Designing a minibinder against small ribosomal subunit protein uS8

The target is small ribosomal subunit protein uS8: MTMTDPIADMLSRVRNASNAHHDTVSMPSSKIKANIAEILKQEGYIANYTVEDAKVGKTLSLELKYSNTRERSIAGLRRVSKPGLRVYAKSTNLPQVLGGLGVAIISTSQGLLTDRQATEKGVGGEVLAYVW

The starting binder: ERERIRRLIPFLPKKLARWFQRIDRAIDEIKYLARNPGLMDEQLRRQLRNFVIMLIRKLQYLIRKTKGDPNMADAREAARYYIREWKKVKRMLD

The predicted pose of the binder on its target:
Amino acid sequence: MTMTDPIADMLSRVRNASNAHHDTVSMPSSKIKANIAEILKQEGYIANYTVEDAKVGKTLSLELKYSNTRERSIAGLRRVSKPGLRVYAKSTNLPQVLGGLGVAIISTSQGLLTDRQATEKGVGGEVLAYVW
Amino acid sequence: ERERIRRLIPFLPKKLARWFQRIDRAIDEIKYLARNPGLMDEQLRRQLRNFVIMLIRKLQYLIRKTKGDPNMADAREAARYYIREWKKVKRMLD
């Protein structure tokens, strides 16, 4: 049930919209979702994101990215740590996705970081997702 | 031939060399998953196949983008090698 896992719901919405070659995907915003969107933008998986007021709460909208030959920028997304089955990694054994061509999103005491950023800062944390 | 290409990679511009090193490591990771039944559900297989297709196209783009640049000849040679190898990996995911 994706409503009990807002991160899994976000990843599913992004995956489905990307597979359908939509220009944007929208969802109810939250702090964690906006932070994930920032990592996706910094790593080049999405072109941009915005957070705008709605009648109730805020809406997060992601601008999806495609190449000149209509290739998707996101090949895959996987939810790793889930409610009821959390996954953590130490700073010395952070996961590497596809030899480093993908990223792992890590929730740390310093905020959400990629596996490379977390390694550089010497922090570990909860492995939220893989993106490639 | 793989070892010869690996010896070329450190002499490429730093950012590009890093990219090729990751490309080389990713081949083994995907082959491992493909050879171990039960490690890859259908969704993961499709996502990895799409990844391989995207990677091949990026390598082809590198060759086209750098056509005629003598300073990029080694990069084009590495790209051609990895295109061949990644096409083999794509067939494993078909």

All structures and binding effects described here are computed predictions, not measurements.

1. In the A26L/E29D variant, the predicted interaction with the target is much weaker than in the starting design, which remains the incumbent, or best design so far. On binder helix 2, Ala26 and Glu29 both rest against target Leu98, and Glu29 hydrogen-bonds to the target backbone at Leu98 and Gly99. The variant cannot be placed reliably on the target. Leucine may crowd a tight space, or the shorter aspartate may fail to reach the backbone; the pair does not separate these effects.

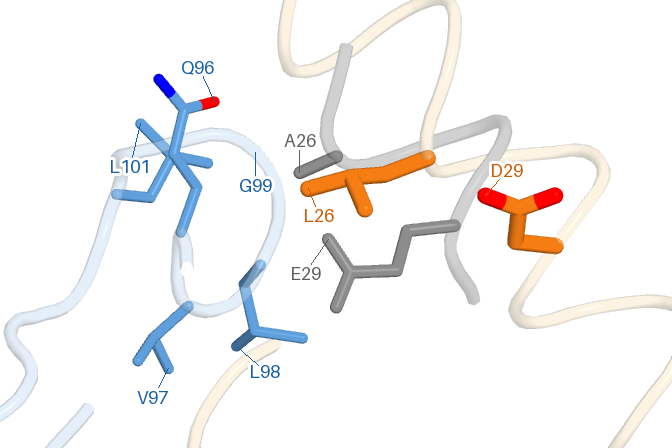
A26L/E29D near target Leu98, Gly99 and Leu101, with old side chains in gray, new ones in orange and target residues in blue. These views use one predicted model apiece and draw its polar contacts as dashes; the description keeps to bonds found in a majority of the models.

2. In predicted binding, N50L makes the binder superior to the incumbent. Asn50, on binder helix 3, only grazes target Arg72 and Ala75, whereas leucine packs against both. A nonpolar side chain probably suits this patch because even arginine offers a hydrocarbon stretch below its charged tip. N50L is carried forward.

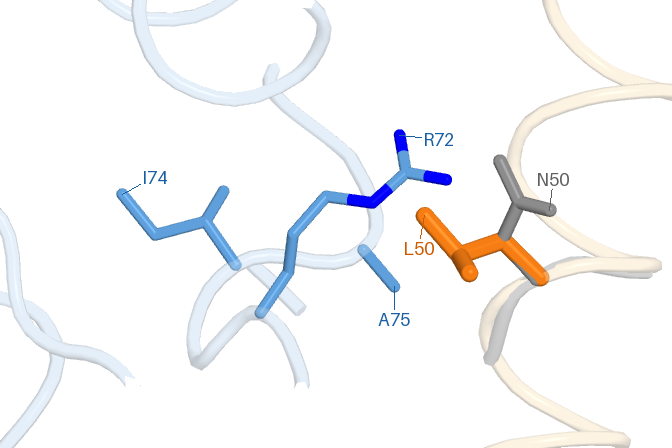
N50L beside target Arg72, Ile74 and Ala75.

3. L48D is flagged for a large predicted loss of affinity. Leu48, on binder helix 3, lies against target Leu98 and Trp132, and with aspartate there no dependable binding arrangement emerges. The likely cost is that a carboxylate must shed water to sit beside two hydrophobic side chains that offer little in return.

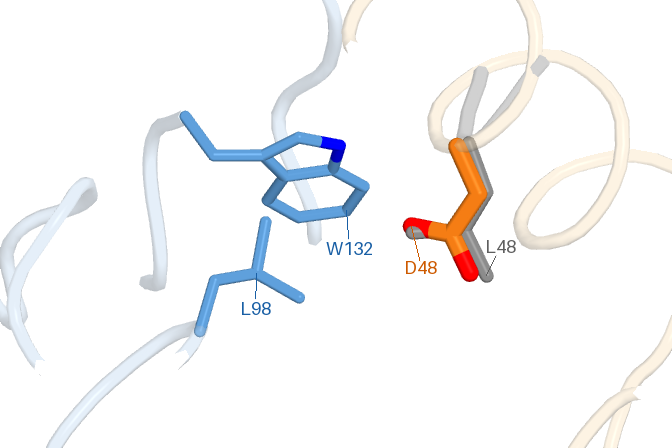
L48D, overlaid on the earlier design's pose, with target Leu98 and Trp132.

4. For binding to the target, L44K is predicted to be very harmful. Leu44, on binder helix 3, contacts target Arg78 and Trp132; the lysine variant has no well-defined position on the target. The edit trades a branched hydrophobic group for a positive charge next to an arginine, so poorer packing and repulsion may both contribute.

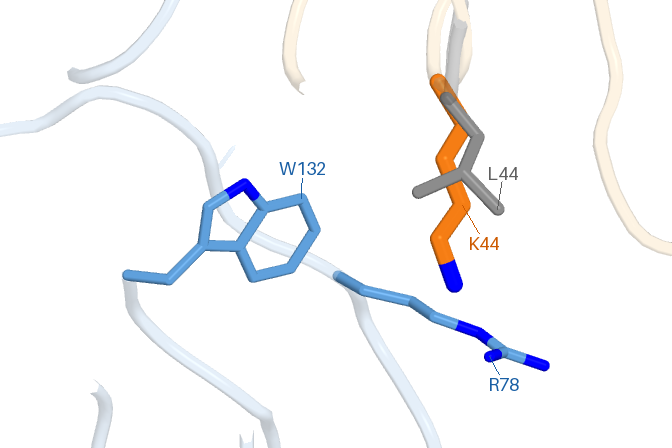
L44K next to target Arg78 and Trp132.

5. In the Q47E variant, the modelled interaction with the target is strengthened. Gln47, on binder helix 3, packs against target Ala75, Gly76 and Trp132 and hydrogen-bonds to the backbone of target Leu77. Glutamate keeps the packing and exchanges that hydrogen bond for a salt bridge with target Arg15. The benefit plausibly comes from adding a complementary charge with almost no change of shape. Q47E joins N50L in the incumbent.

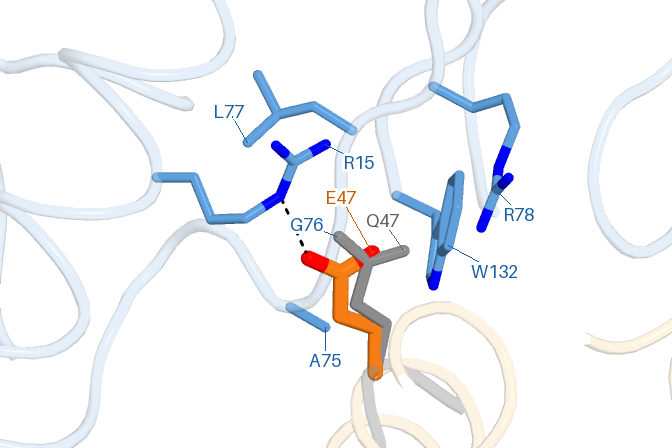
Q47E among target Arg15, Ala75, Gly76, Leu77 and Trp132.

6. In terms of binding, E47I is expected to make the binder far inferior to the incumbent. Isoleucine cannot form the salt bridge from binder position 47 to target Arg15, and no convincing complex is obtained. Its branch close to the backbone may also fit poorly where glutamate lies along target Ala75, Gly76 and Trp132.

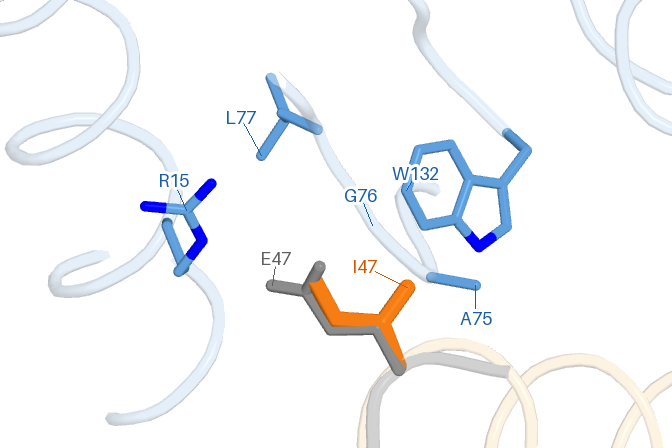
E47I, superimposed on the earlier design's pose, with target Arg15, Gly76 and Trp132.

7. The forecast for E29Y is a large loss of affinity. Tyrosine at binder position 29 still touches target Leu98, but glutamate's hydrogen bonds to the backbone of target Leu98 and Gly99 are gone. Loops often expose backbone groups that need polar partners, and here an aromatic ring's packing seems a poor substitute.

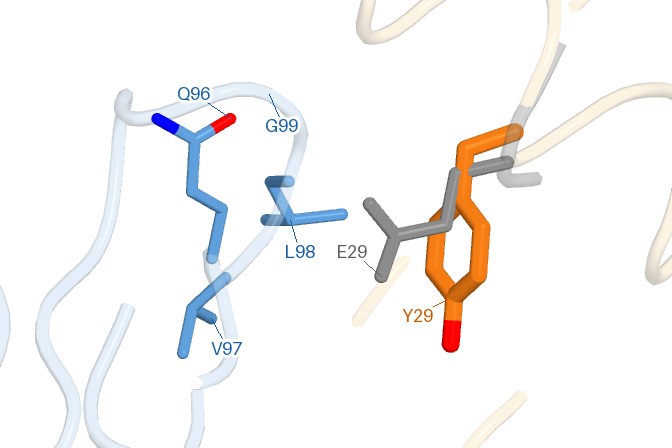
E29Y beside target Gln96, Val97, Leu98 and Gly99.

8. For predicted binding, E29D/F51R is severely damaging. The first edit shortens the binder side chain that reaches the target backbone at Leu98 and Gly99. The second removes a ring on binder helix 3 that contacts target Ala75, Leu98, Leu101 and Trp132. No trustworthy docked structure results. Placing arginine's charge in that hydrophobic cluster is a plausible cause, although neither edit is tested alone.

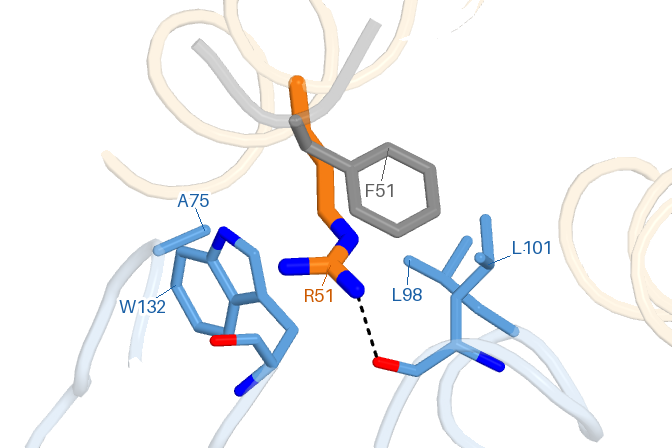
F51R with target Ala75, Leu98, Leu101 and Trp132.

9. In the L48A variant, the computed interaction is greatly weakened. Alanine removes most of the binder side chain that meets target Leu98 and Trp132, and the binder's placement becomes uncertain. Unlike L48D, this edit adds no charge, which suggests that leucine's hydrophobic bulk matters in itself.

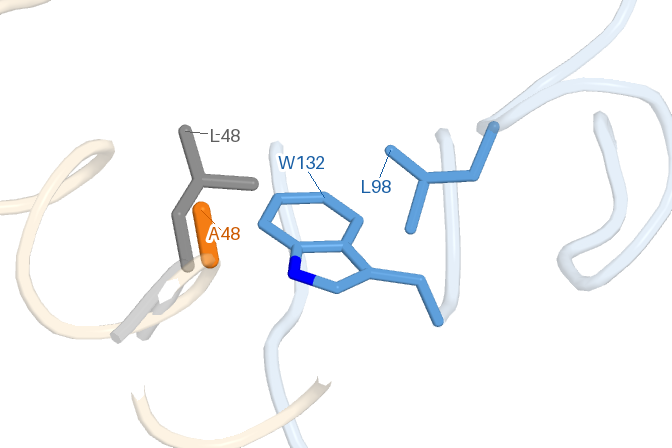
L48A facing target Leu98 and Trp132.

10. As a partner for the target, the L48W variant is predicted to be far inferior to the incumbent. Tryptophan contacts target Leu98 and Trp132, as leucine does. Elsewhere, binder Glu47 gains a salt bridge with target Arg78, while binder Gln43 loses its contact with target Arg15. These contacts do not readily explain so large a drop, though the bigger ring may disturb how helix 3 sits.

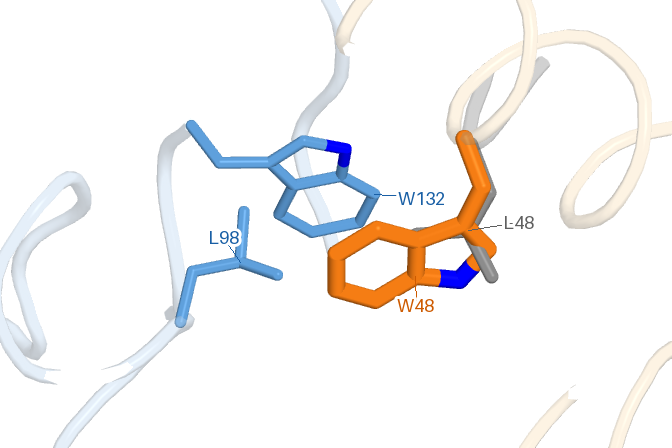
L48W alongside target Leu98 and Trp132.

11. I9F/E47M is flagged for a steep fall in predicted affinity. Position 9, on binder helix 1, makes no lasting target contact with either side chain. Binder Met47 still packs against target Gly76 and Trp132, but loses the target's Ala75 contact and Arg15 salt bridge. That makes E47M the likelier cause, though an indirect effect of I9F cannot be excluded.

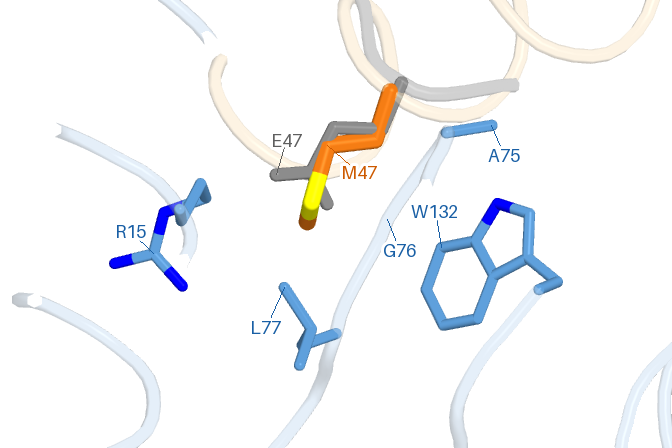
E47M near target Arg15, Ala75, Gly76 and Trp132.

12. For binding to the target, L50M is predicted to be largely inconsequential. Methionine keeps the contact with target Arg72 but not with target Ala75, and binder Glu47 gains a hydrogen bond to the backbone of target Leu77. These changes may offset each other, or covering the arginine may be the main job of this position. The incumbent keeps Leu50.

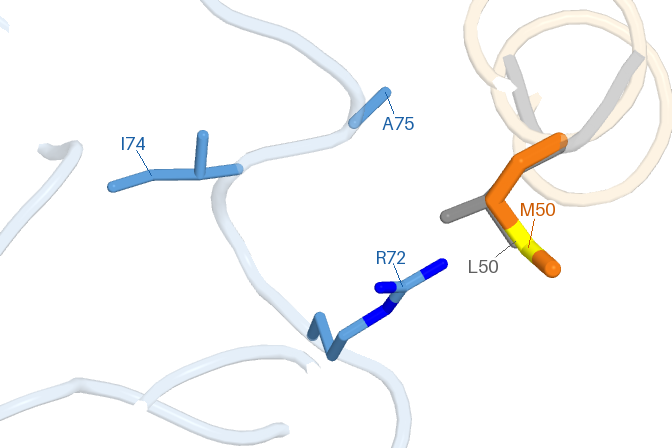
L50M next to target Arg72, Ile74 and Ala75.

13. In the D41N/E47N variant, the predicted interaction is sharply weakened. In the incumbent, binder loop residue Asp41 pairs with target Arg78, and binder Glu47 with target Arg15. Neutral asparagines can make neither salt bridge, and the variant finds no clear binding mode. The lost charges probably matter, but position 47 is also shortened, and each edit's share is unknown.

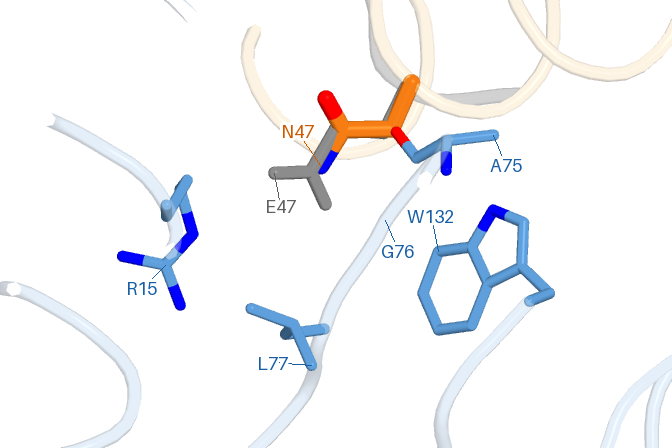
E47N with target Arg15, Ala75, Gly76 and Trp132.

14. In modelled binding, I27L/D74N makes the binder superior to the incumbent. Neither position 27, on binder helix 2, nor position 74, on binder helix 4, touches the target consistently before or after, so contacts do not explain the gain. Moving a hydrophobic branch or removing a charge might help the binder's own fold, but this is conjecture. Both edits are carried forward, and neither can be credited alone.

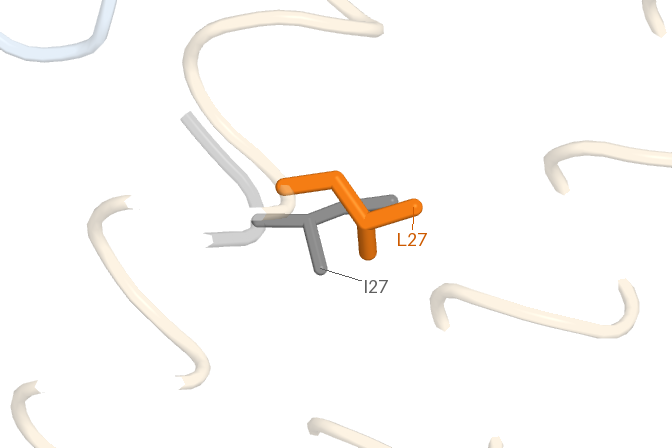
I27L on the binder, with no target residue close enough to be drawn.

15. The forecast for R22Q/L44Q is a major loss of affinity. Arg22, on binder helix 2, lies against target Gly99, Gly100 and Leu101, near the like charge of target Arg116. Glutamine gives up the first of these contacts and adds a hydrogen bond to the backbone of target Gly100, while binder Arg18 now approaches target Arg116. Binder Gln44 only brushes target Arg78 and loses target Trp132. Given L44K, lost packing at position 44 is a reasonable suspect, though R22Q may contribute.

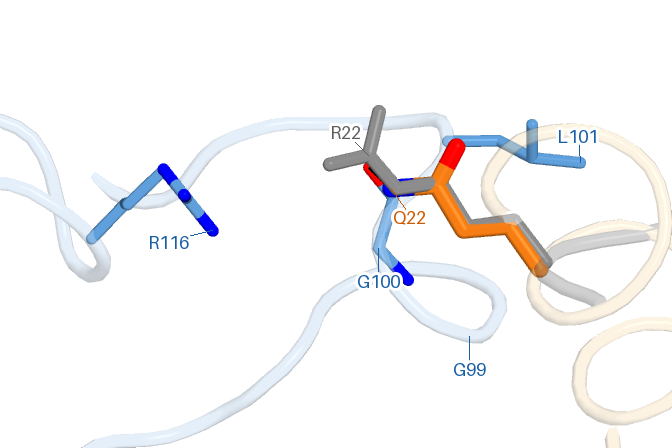
R22Q near target Gly99, Gly100, Leu101 and Arg116.

16. For computed binding, E29Q makes little difference. Binder Gln29 no longer packs against target Leu98, but it keeps the hydrogen bonds to the target backbone at Leu98 and Gly99 and adds one at Gln96. Set beside E29Y, this suggests that hydrogen bonding matters more here than negative charge. The incumbent retains Glu29.

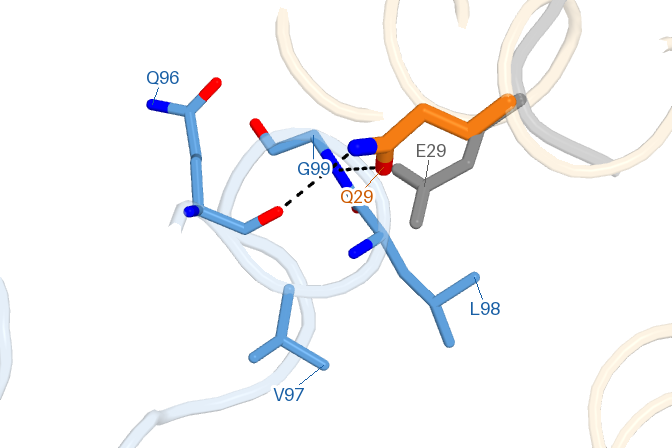
E29Q alongside target Gln96, Val97, Leu98 and Gly99.

17. In the E47R variant, the interaction with the target is predicted to be much weaker. The edit reverses the charge of the binder residue paired with target Arg15, and the complex can no longer be modelled with confidence. Attraction presumably turns into repulsion, with target Arg78 also nearby.

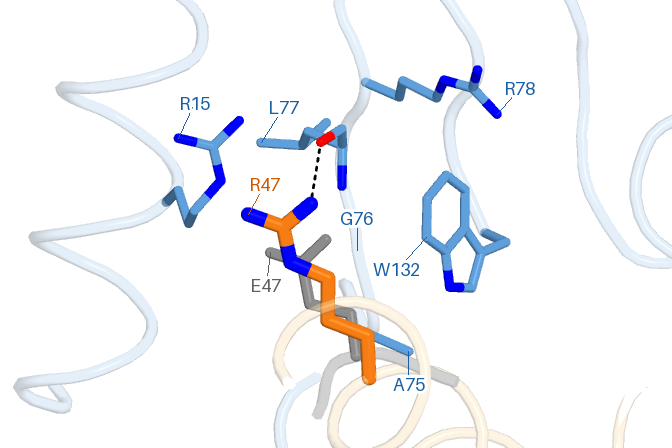
E47R among target Arg15, Gly76, Arg78 and Trp132.

18. In terms of binding, E47L is expected to leave the binder far inferior to the incumbent. Leucine cannot pair with target Arg15, and no reliable bound structure is found. It lacks isoleucine's branch next to the backbone yet fares similarly, so branching alone is unlikely to explain E47I. Binder position 47 appears to need a suitable polar tip as well as packing.

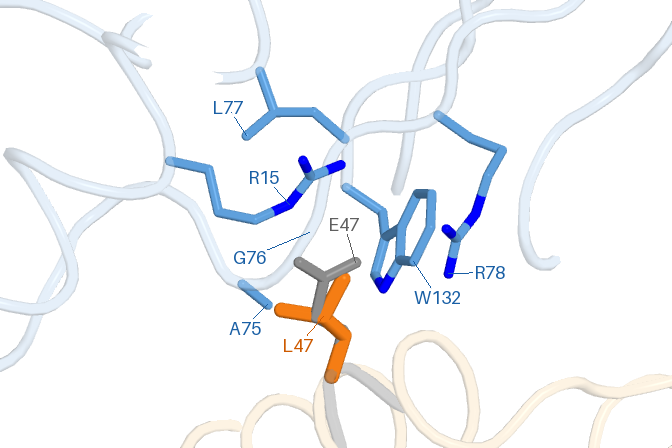
E47L, laid onto the earlier design's pose, with target Arg15, Arg78 and Trp132.

The best design overall is the incumbent from trial 14. It carries I27L/Q47E/N50L/D74N, has a confidently modelled interface, and is predicted to bind far better than the starting design.

Its sequence: ERERIRRLIPFLPKKLARWFQRIDRALDEIKYLARNPGLMDEQLRRELRLFVIMLIRKLQYLIRKTKGDPNMANAREAARYYIREWKKVKRMLD

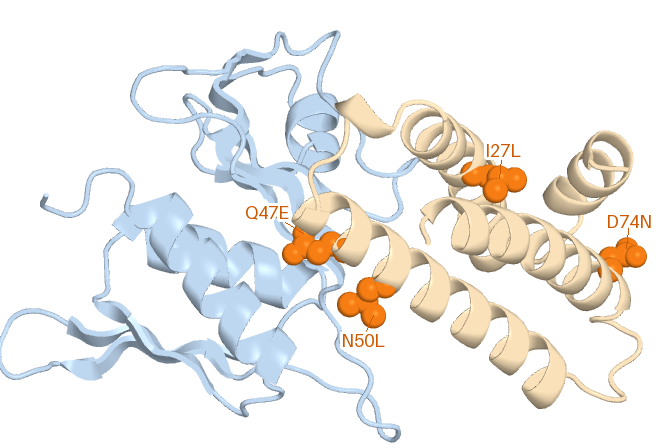
The whole final complex, with the target in pale blue, the binder in pale orange and side chains that differ from the start as orange spheres.

Against this target, the predictions favor a closely fitted hydrophobic face on binder helix 3. Binder Leu44, Leu48 and Phe51 gather around target Trp132, and the last two also meet target Leu98. Position 48 prefers leucine to the smaller, larger and charged alternatives tried. Position 44 prefers leucine to lysine, while the case for Phe51 rests on its contacts and a paired edit. At binder position 50, either leucine or methionine serves to cover target Arg72. From helix 2, binder Ala26 and Ile30 add packing against target Leu98, and binder Ile23 against target Leu101.

Around that face, the predictions favor acidic side chains opposite the target's arginines. The best-supported example is binder Glu47 with target Arg15. Binder Asp41 also pairs with target Arg78, and binder Arg57 with target Glu71, though neither pairing is tested alone. Binder position 29 does best with glutamate or glutamine, which can hydrogen-bond to the target backbone at Leu98 and Gly99. To preserve predicted binding, avoid adding charge to the hydrophobic face, shrinking or enlarging Leu48, trading the hydrogen bonds at position 29 for bulk, or putting a hydrophobic or positive side chain at position 47.